The target is cytochrome c553 from Simiduia aestuariiviva.

Target sequence: MQAPALAGQSATYLARQLNYFKSGIRGGDQSDTLAQQMRAMAGILPSEAAVQSVSLFLANLPRTQPAVTISGDADKGYKLYNMKCGACHGPNGQGNEALKAPALAGVGDAYLARQFTLFKTGARGSHPEDKPGRQMKMMSTHLSNDDLRDVLAYINTIGR

Starting minibinder: MSEIETKEDFKKALDEFAKNTGDPSEKIDQLRKVFKLALKSSNPEVKAIAAAILEGIGLSSDDL

Computed backbone of the complex, before any changes:
């Protein structure tokens, strides 16, 4: 029996993030090549219609399960996730559009770890117009790096 | 389109995708092809932008 298809990221979240990159709300604090390339996207996706259309279809791409790159205690991670993450991101990591909380299940632990570090350092989630990001930045101060590894180990079990 | 070698090629391909009113599975295949071609481009700026779009939203070439 094949594993169930992973829940995709919401098109609304993807469009918001692409627009944040275009405007510098996300990635604007970063001087690195990735942030510069994301801002160059404005010339490639200049209209809101193009952003919406690309976001819709990227959200609906069939996905393979992402590689597991982080080890941790998934039982401890389950308890931590339910205490600190699940109220916003859903009990199965599926996200919650009303809270603007993206899906976490199926995204991949390397990307999630990288984003958590960006929130923790303030490179992501510091812009005044990124209110959901500021909430995530605040939450990031409540988890140690060891806690994060355990939470990611748990998230990696969802849908497998 | 058989190649994407400039940013203008990439933009044109995405504009055509956005205007396509065809079957949803055909549109998904079209978008896959656009990103695969951009990631294989001999133009390093095109490759980097395509990779950055995917990476910025939590996808990779393996998802195509």
């Amino acid at each position: 029996m094949q594993a169930p298809a992973l829940a995709g990221q919401s098109a609304t979240y993807l469009a918001r993030q692409l627009n944040y990159f275009k405007s510098g709300i996300r990635g604007g604090d970063q001087s690195d090549t990735l942030a510069q390339q994301m801002r160059a996207m404005a010339g490639i996706l200049p209209s809101e219609a193009a952003v919406q259309s690309v976001s819709l279809f990227l959200a609906n791409l069939p996905r393979t399960q992402p590689a597991v790159t982080i080890s941790g205690d998934a039982d401890k991670g389950y308890k931590l996730y339910n205490m600190k993450c699940g109220a916003c991101h859903g009990p199965n990591g599926q996200g919650n559009e009303a809270l603007k909380a993206p899906a976490l299940a199926g995204v991949g632990d390397a990307y999630l770890a990288r984003q958590f570090t960006l929130f923790k350092t303030g490179a992501r989630g510091s812009h005044p117009e990124d209110k959901p990001g500021r909430q995530m930045k605040m939450m990031s101060t409540h988890l140690s790096n060891d806690d994060l590894r355990d939470v990611l180990a748990y998230i990696n079990t969802i849908g497998r | 389109m058989s190649e994407i070698e400039t940013k203008e090629d990439f933009k044109k391909a995405l504009d055509e995708f956005a205007k396509n009113t065809g079957d949803p599975s055909e549109k998904i295949d079209q978008l896959r092809k656009v990103f695969k071609l951009a990631l294989k481009s001999s133009n390093p700026e095109v490759k980097a932008i395509a990779a950055a779009i995917l990476e910025g939203i939590g996808l990779s070439s393996d998802d195509l």

All structures and binding effects described here are computed predictions, and none is an experimental finding.

The first variant changes the binder's G to L at position 58, and it scores below the starting design. G58 sits in the loop after helix 3, just grazing the target's R63, V107 and Y111. With leucine there, the binder cannot be placed reliably. The loop may need glycine's flexibility or small size, and the starting design remains the template.

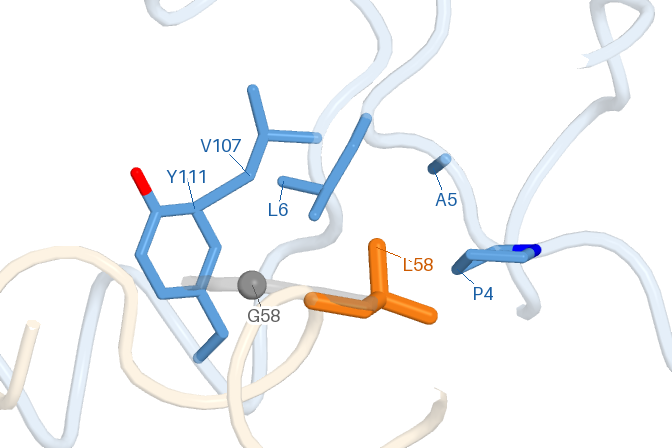
G to L at position 58 near the target's V107 and Y111, with the old side chain gray, the new one orange and target residues blue. These views use one predicted model apiece and draw its polar contacts as dashes; the description keeps to bonds found in a majority of the models.

Changing R to H at position 32 and A to K at position 48 sharply decreases predicted affinity. In the template, R32 on helix 2 leans on the target's L61, and A48 on helix 3 meets its Q37. The variant has no dependable bound structure, so I cannot tell whether the shorter histidine or the long, charged lysine is responsible.

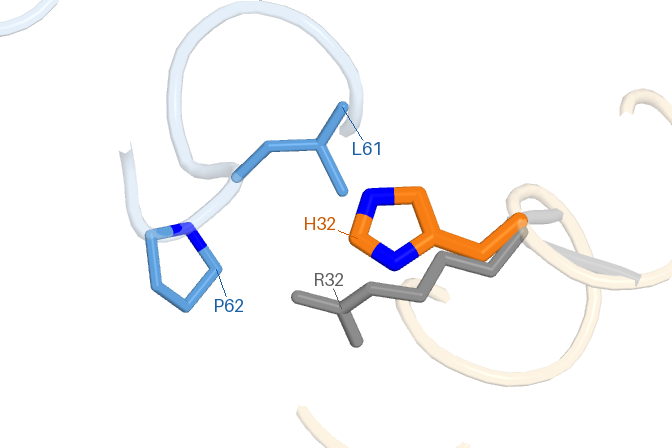
R to H at position 32, overlaid on the template's pose, with the target's L61 and P62.

With E to R at position 55 and G to N at position 56, the modelled interaction gets much weaker. Both lie on helix 3, where E55 forms a salt bridge with the target's R114 and the G56 backbone hydrogen-bonds to its R26 and Y111. Again the placement is uncertain. Turning an attraction into a meeting of two arginines is a plausible cause, though this pair cannot separate the mutations.

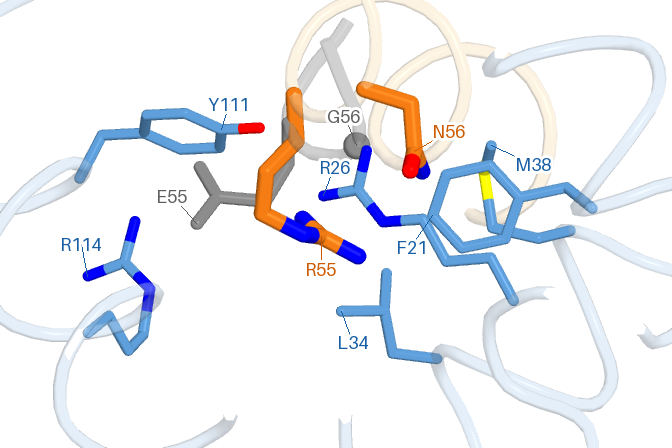
Positions 55 (E to R) and 56 (G to N), overlaid on the template's pose, with the target's R26, Y111 and R114.

Mutating L to F at position 59 greatly increases predicted affinity. In the binder's C-terminal loop, leucine rests against the target's L58 and R63, whereas phenylalanine reaches its L14, L58 and L61. The larger ring probably fills this cluster of leucines more completely. Helix 1 of the binder also gains contacts with the target's P46, A49 and A50, while those with A40, M41 and L45 slip. This variant becomes the template.

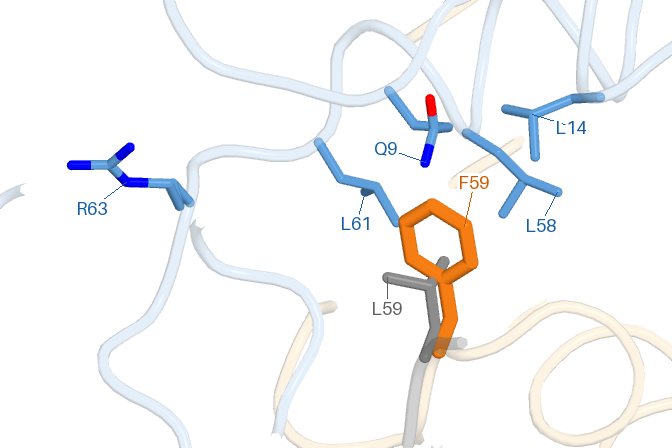
L to F at position 59 among the target's L14, L58, L61 and R63.

Replacing L with M at position 31 leaves predicted affinity essentially unchanged. L31, on helix 2, lies against the target's S53 and F57, and methionine keeps both and adds V54. Either hydrophobic side chain seems to suit the spot, and the template keeps leucine.

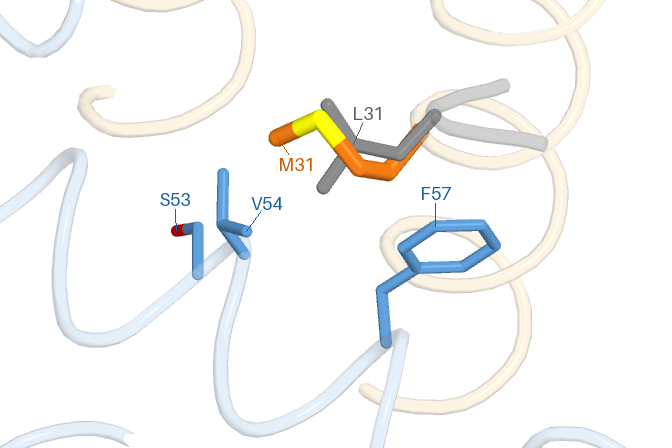
L to M at position 31 beside the target's S53, V54 and F57.

The pairing of L to A at position 14 with I to M at position 57 scores far below the template. On helix 1, the binder's L14 touches the target's I44, while alanine only brushes L45 and A50. At the end of helix 3, methionine keeps isoleucine's target partners, L14, L18, F21 and L58, and adds Q17 and M38. The binder's F10 and I53 also leave the target's I44, and its F35 leaves V54. Lost hydrophobic cover could outweigh methionine's extra reach, but either mutation may be at fault.

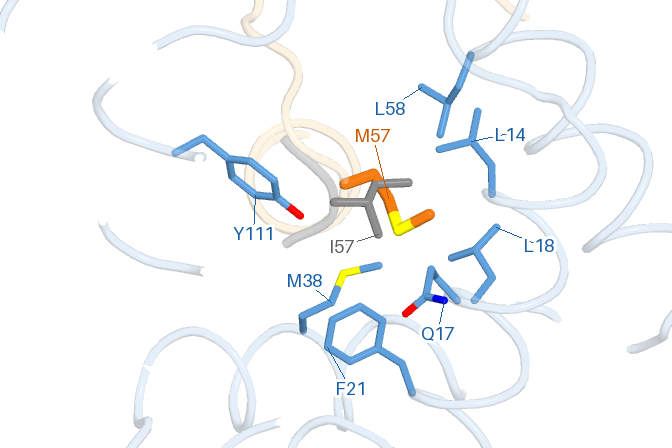
I to M at position 57 with the target's L14, L18, F21, M38 and L58.

S to D at position 25 plus A to G at position 48 is predicted to be very damaging. Position 25, on helix 2, has no lasting target contact in either form, and position 48 merely trades a faint touch on the target's M41 for one on Q37. These contacts explain little. Glycine might destabilize helix 3, and the binder does shift, giving up contacts at its L14, D15 and I28 while making others.

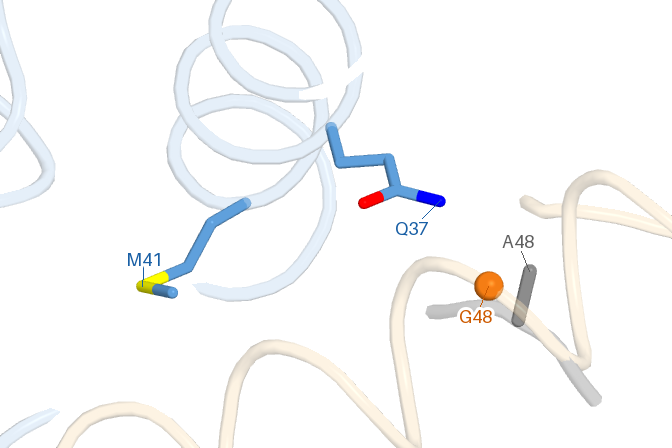
A to G at position 48 near the target's Q37 and M41.

When L goes to I at position 14 and A to I at position 52, the modelled interaction gets stronger. The binder's I14 keeps the target's I44 and adds L45. On helix 3, A52 hardly reaches the target's M38 and M41, but isoleucine settles against both, along with L34 and Q37. That looks like a largely nonpolar hollow being filled, although the gain belongs to the pair. The binder's K27 also picks up a hydrogen bond to the target's S53. Both mutations enter the template.

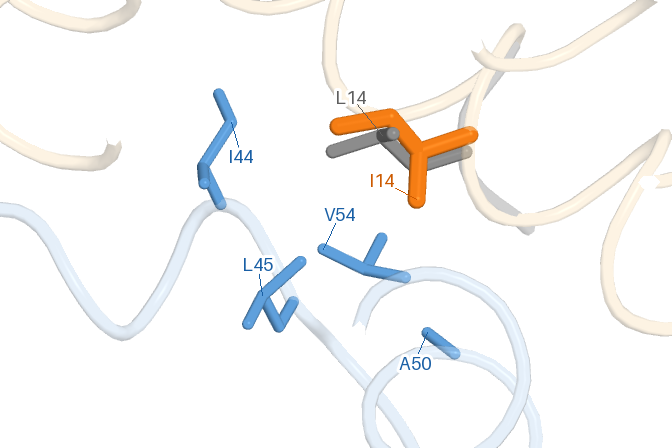
L to I at position 14 with the target's I44, L45, A50 and V54.

Predicted affinity decreases steeply with K to A at position 27 and D to E at position 62. Alanine on helix 2 cannot make lysine's hydrogen bond to the target's S53, and in the loop, glutamate loses aspartate's marginal contact with the target's T64. The binder's F35 also comes away from the target's V54. These losses may contribute, but they are modest for so large a drop.

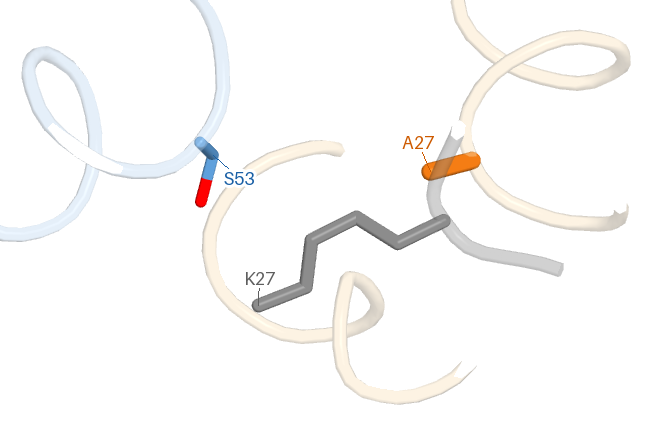
K to A at position 27 beside the target's S53.

Combining L to M at position 31 with G to N at position 56 is predicted to be advantageous. M31 contacts the target's V54 and F57, in place of S53 and F57. G56 has only fleeting contacts in this template, whereas asparagine nestles against the target's F21, L34 and M38. Its backbone hydrogen-bonds to R26 and Y111, and its side chain to the target backbone at L34 and A35. Since M31 alone was neutral earlier, N56 is the likelier source of the gain, which in turn points to R55 as the trouble in the earlier pairing. The binder's K27 loses its bond to S53, so that bond appears dispensable. Both mutations are carried forward.

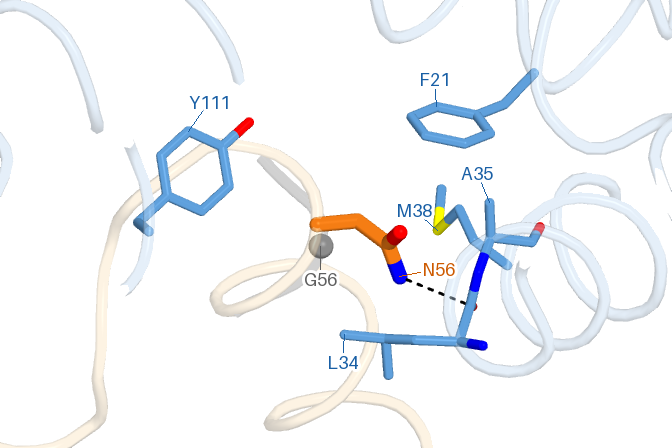
G to N at position 56 with the target's F21, L34, A35, M38 and Y111.

A variant with A to Q at position 18 and D to N at position 63 scores below the template. A18 on helix 1 fits against the target's A49 and A50, and the longer glutamine retains only A49. In the binder's tail, neutral asparagine gives up aspartate's salt bridge with the target's R63, instead touching L61 and hydrogen-bonding to the P62 backbone. Either the poorer fit or the missing charge could account for the loss.

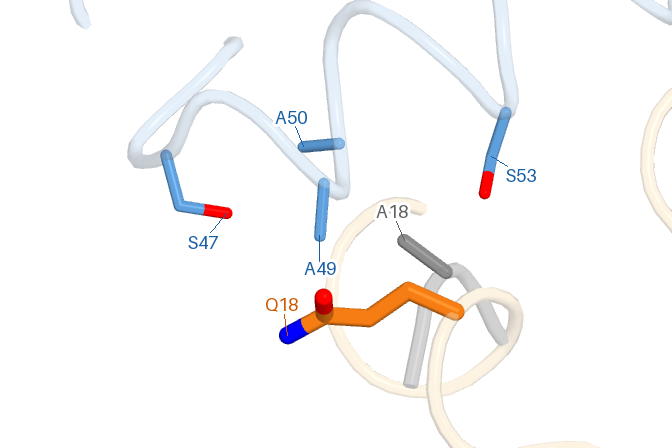
A to Q at position 18 near the target's A49, A50 and S53.

D to Q at position 15 is predicted to be tolerated, with no real gain, and is not kept. Both side chains extend from helix 1 to the target's P46, so the charge seems unimportant here.

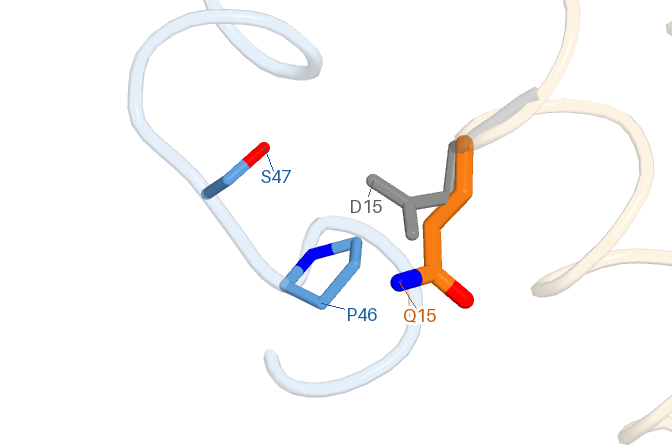
D to Q at position 15 beside the target's P46 and S47.

Taking D to Q at position 15 together with I to A at position 49, the modelled interaction stays about the same. Q15 again meets the target's P46. On helix 3, alanine keeps the target's M41 but loses I44, while the binder's I53 now reaches M41, perhaps compensating. Bulk at 49 appears optional, and the template is unchanged.

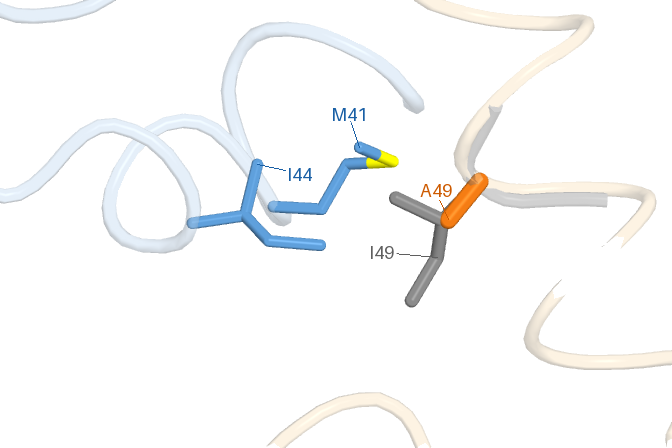
I to A at position 49 with the target's M41 and I44.

The mutations E to D at position 55 and N to F at position 56 decrease predicted affinity. E55 by now only skims the target's L34 and Y111, and aspartate is similarly peripheral, near P4. Phenylalanine still touches the target's F21 and M38, but all of asparagine's hydrogen bonds disappear. I suspect this pocket needs a polar partner more than extra bulk, though a role for D55 cannot be excluded.

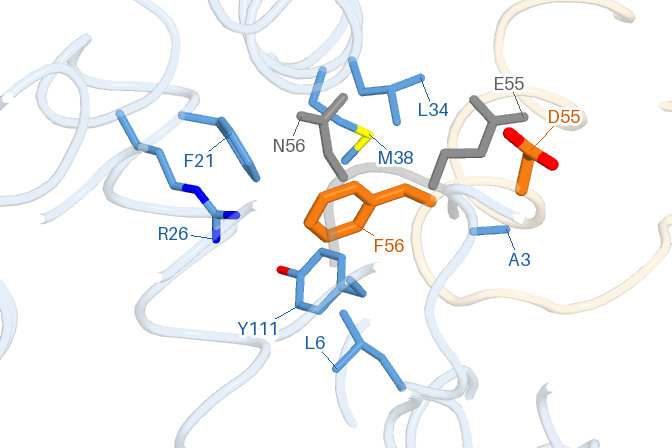
Positions 55 (E to D) and 56 (N to F) with the target's F21, R26, L34, M38 and Y111.

With K to Y at position 27 and E to K at position 55, the variant scores far below the template. Neither original residue does much directly, K27 just reaching the target's S53 and E55 its L34 and Y111, yet the model no longer settles on a binding position. A positive charge at 55 has now accompanied this result twice, possibly through repulsion from nearby target arginines, though the tyrosine could also matter.

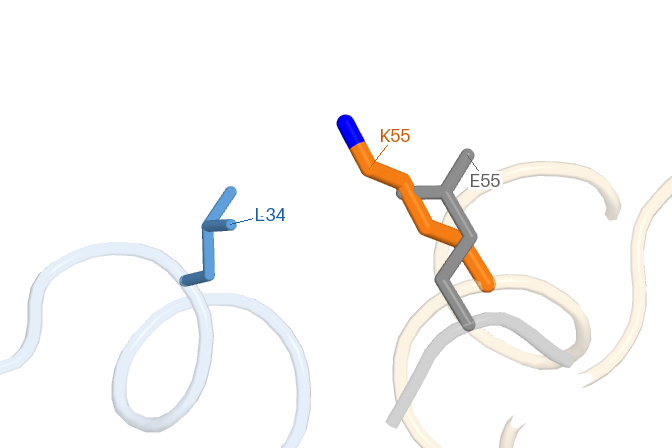
E to K at position 55 near the target's L34.

Returning I to A at position 52 makes the modelled interaction weaker. Alanine keeps the target's Q37 and M38 but loses L34 and M41, and the binder's N56 loses its hydrogen bond to the target's A35. This single mutation shows that I52 contributes, probably by filling the hollow and helping to seat N56.

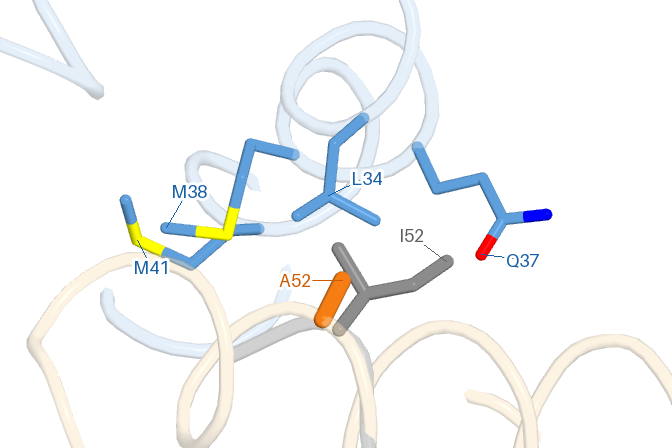
I to A at position 52 among the target's L34, Q37, M38 and M41.

E to K at position 5 with K to R at position 11 scores level with the template and is not adopted. Position 5, in the N-terminal loop, stays clear of the target. On helix 1, arginine lies along the target's I44 and P46 just as lysine does.

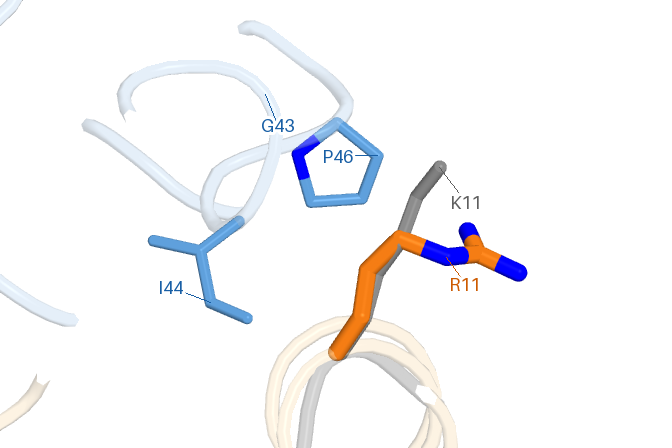
K to R at position 11 with the target's G43, I44 and P46.

Introducing A to P at position 18 and L to M at position 64 is predicted to be damaging. Proline leaves the target's A49 and A50 for S53, and it may distort helix 1, since it lacks a backbone NH. At the binder's C terminus, methionine keeps the target's F57 but drops L61. Both sites lose hydrophobic contact, so the blame cannot be assigned.

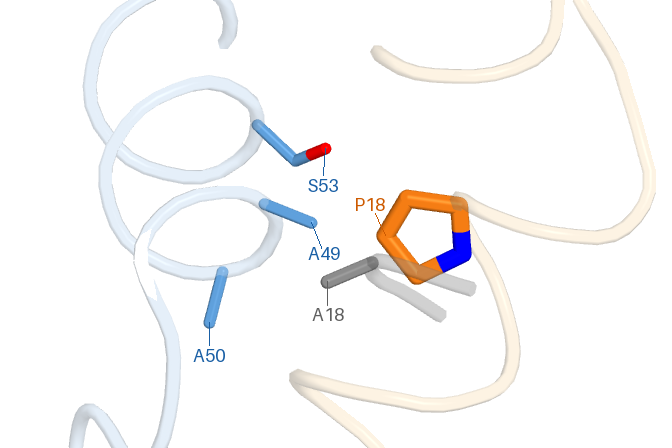
A to P at position 18 near the target's A49, A50 and S53.

On its own, K to R at position 11 has no appreciable effect on predicted affinity, and lysine stays. The contacts with the target's I44 and P46 persist, presumably because both side chains offer a long aliphatic stem.

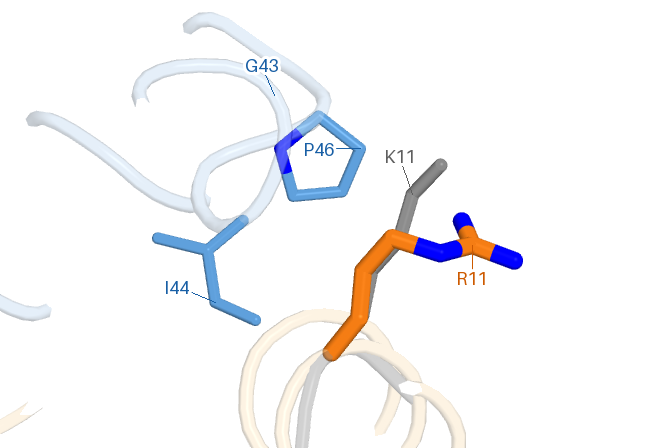
K to R at position 11, as a single mutation, beside the target's I44 and P46.

The best design is therefore the template carrying I14, M31, I52, N56 and F59. It scores far above the starting design, and its interface is predicted with confidence.

Final sequence: MSEIETKEDFKKAIDEFAKNTGDPSEKIDQMRKVFKLALKSSNPEVKAIAAIILENIGFSSDDL

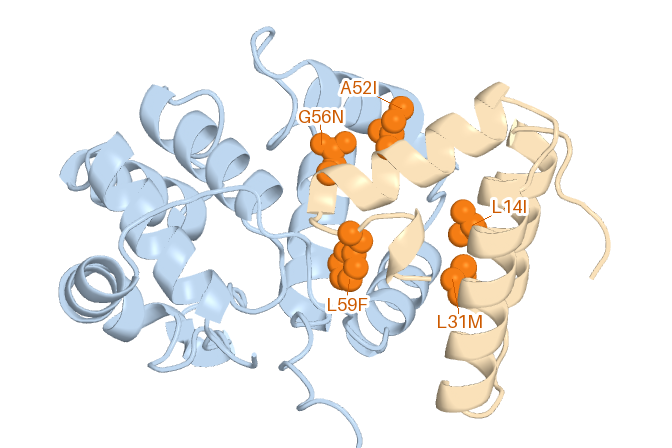
The final complex, with the target pale blue, the binder pale orange and side chains that differ from the start as orange spheres.

For this target, the predictions favor a broad hydrophobic face with a few well-placed polar groups. The clearest preferences are an aromatic ring at binder position 59, against the target's L14, L58 and L61, and a branched hydrophobic residue at 52, against its L34, M38 and M41. Asparagine at 56 appears well suited to hydrogen-bond with the target backbone at L34 and A35, while I57 covers the target's L14, L18 and L58. The binder's I28, M31, F35 and L64 gather around the target's F57, and its F10 and I14 cover I44 and L45. Positions 11, 15, 31 and 49 accept the substitutions tried.

The predictions disfavor leucine at 58 and alanine at 52. On the weaker evidence of paired mutations, they also argue for keeping alanine at 18 and 48, lysine at 27 and an acid at 63 facing the target's R63, and for avoiding a trimmed side chain at 14, an aromatic ring at 56 and a positive charge at 55.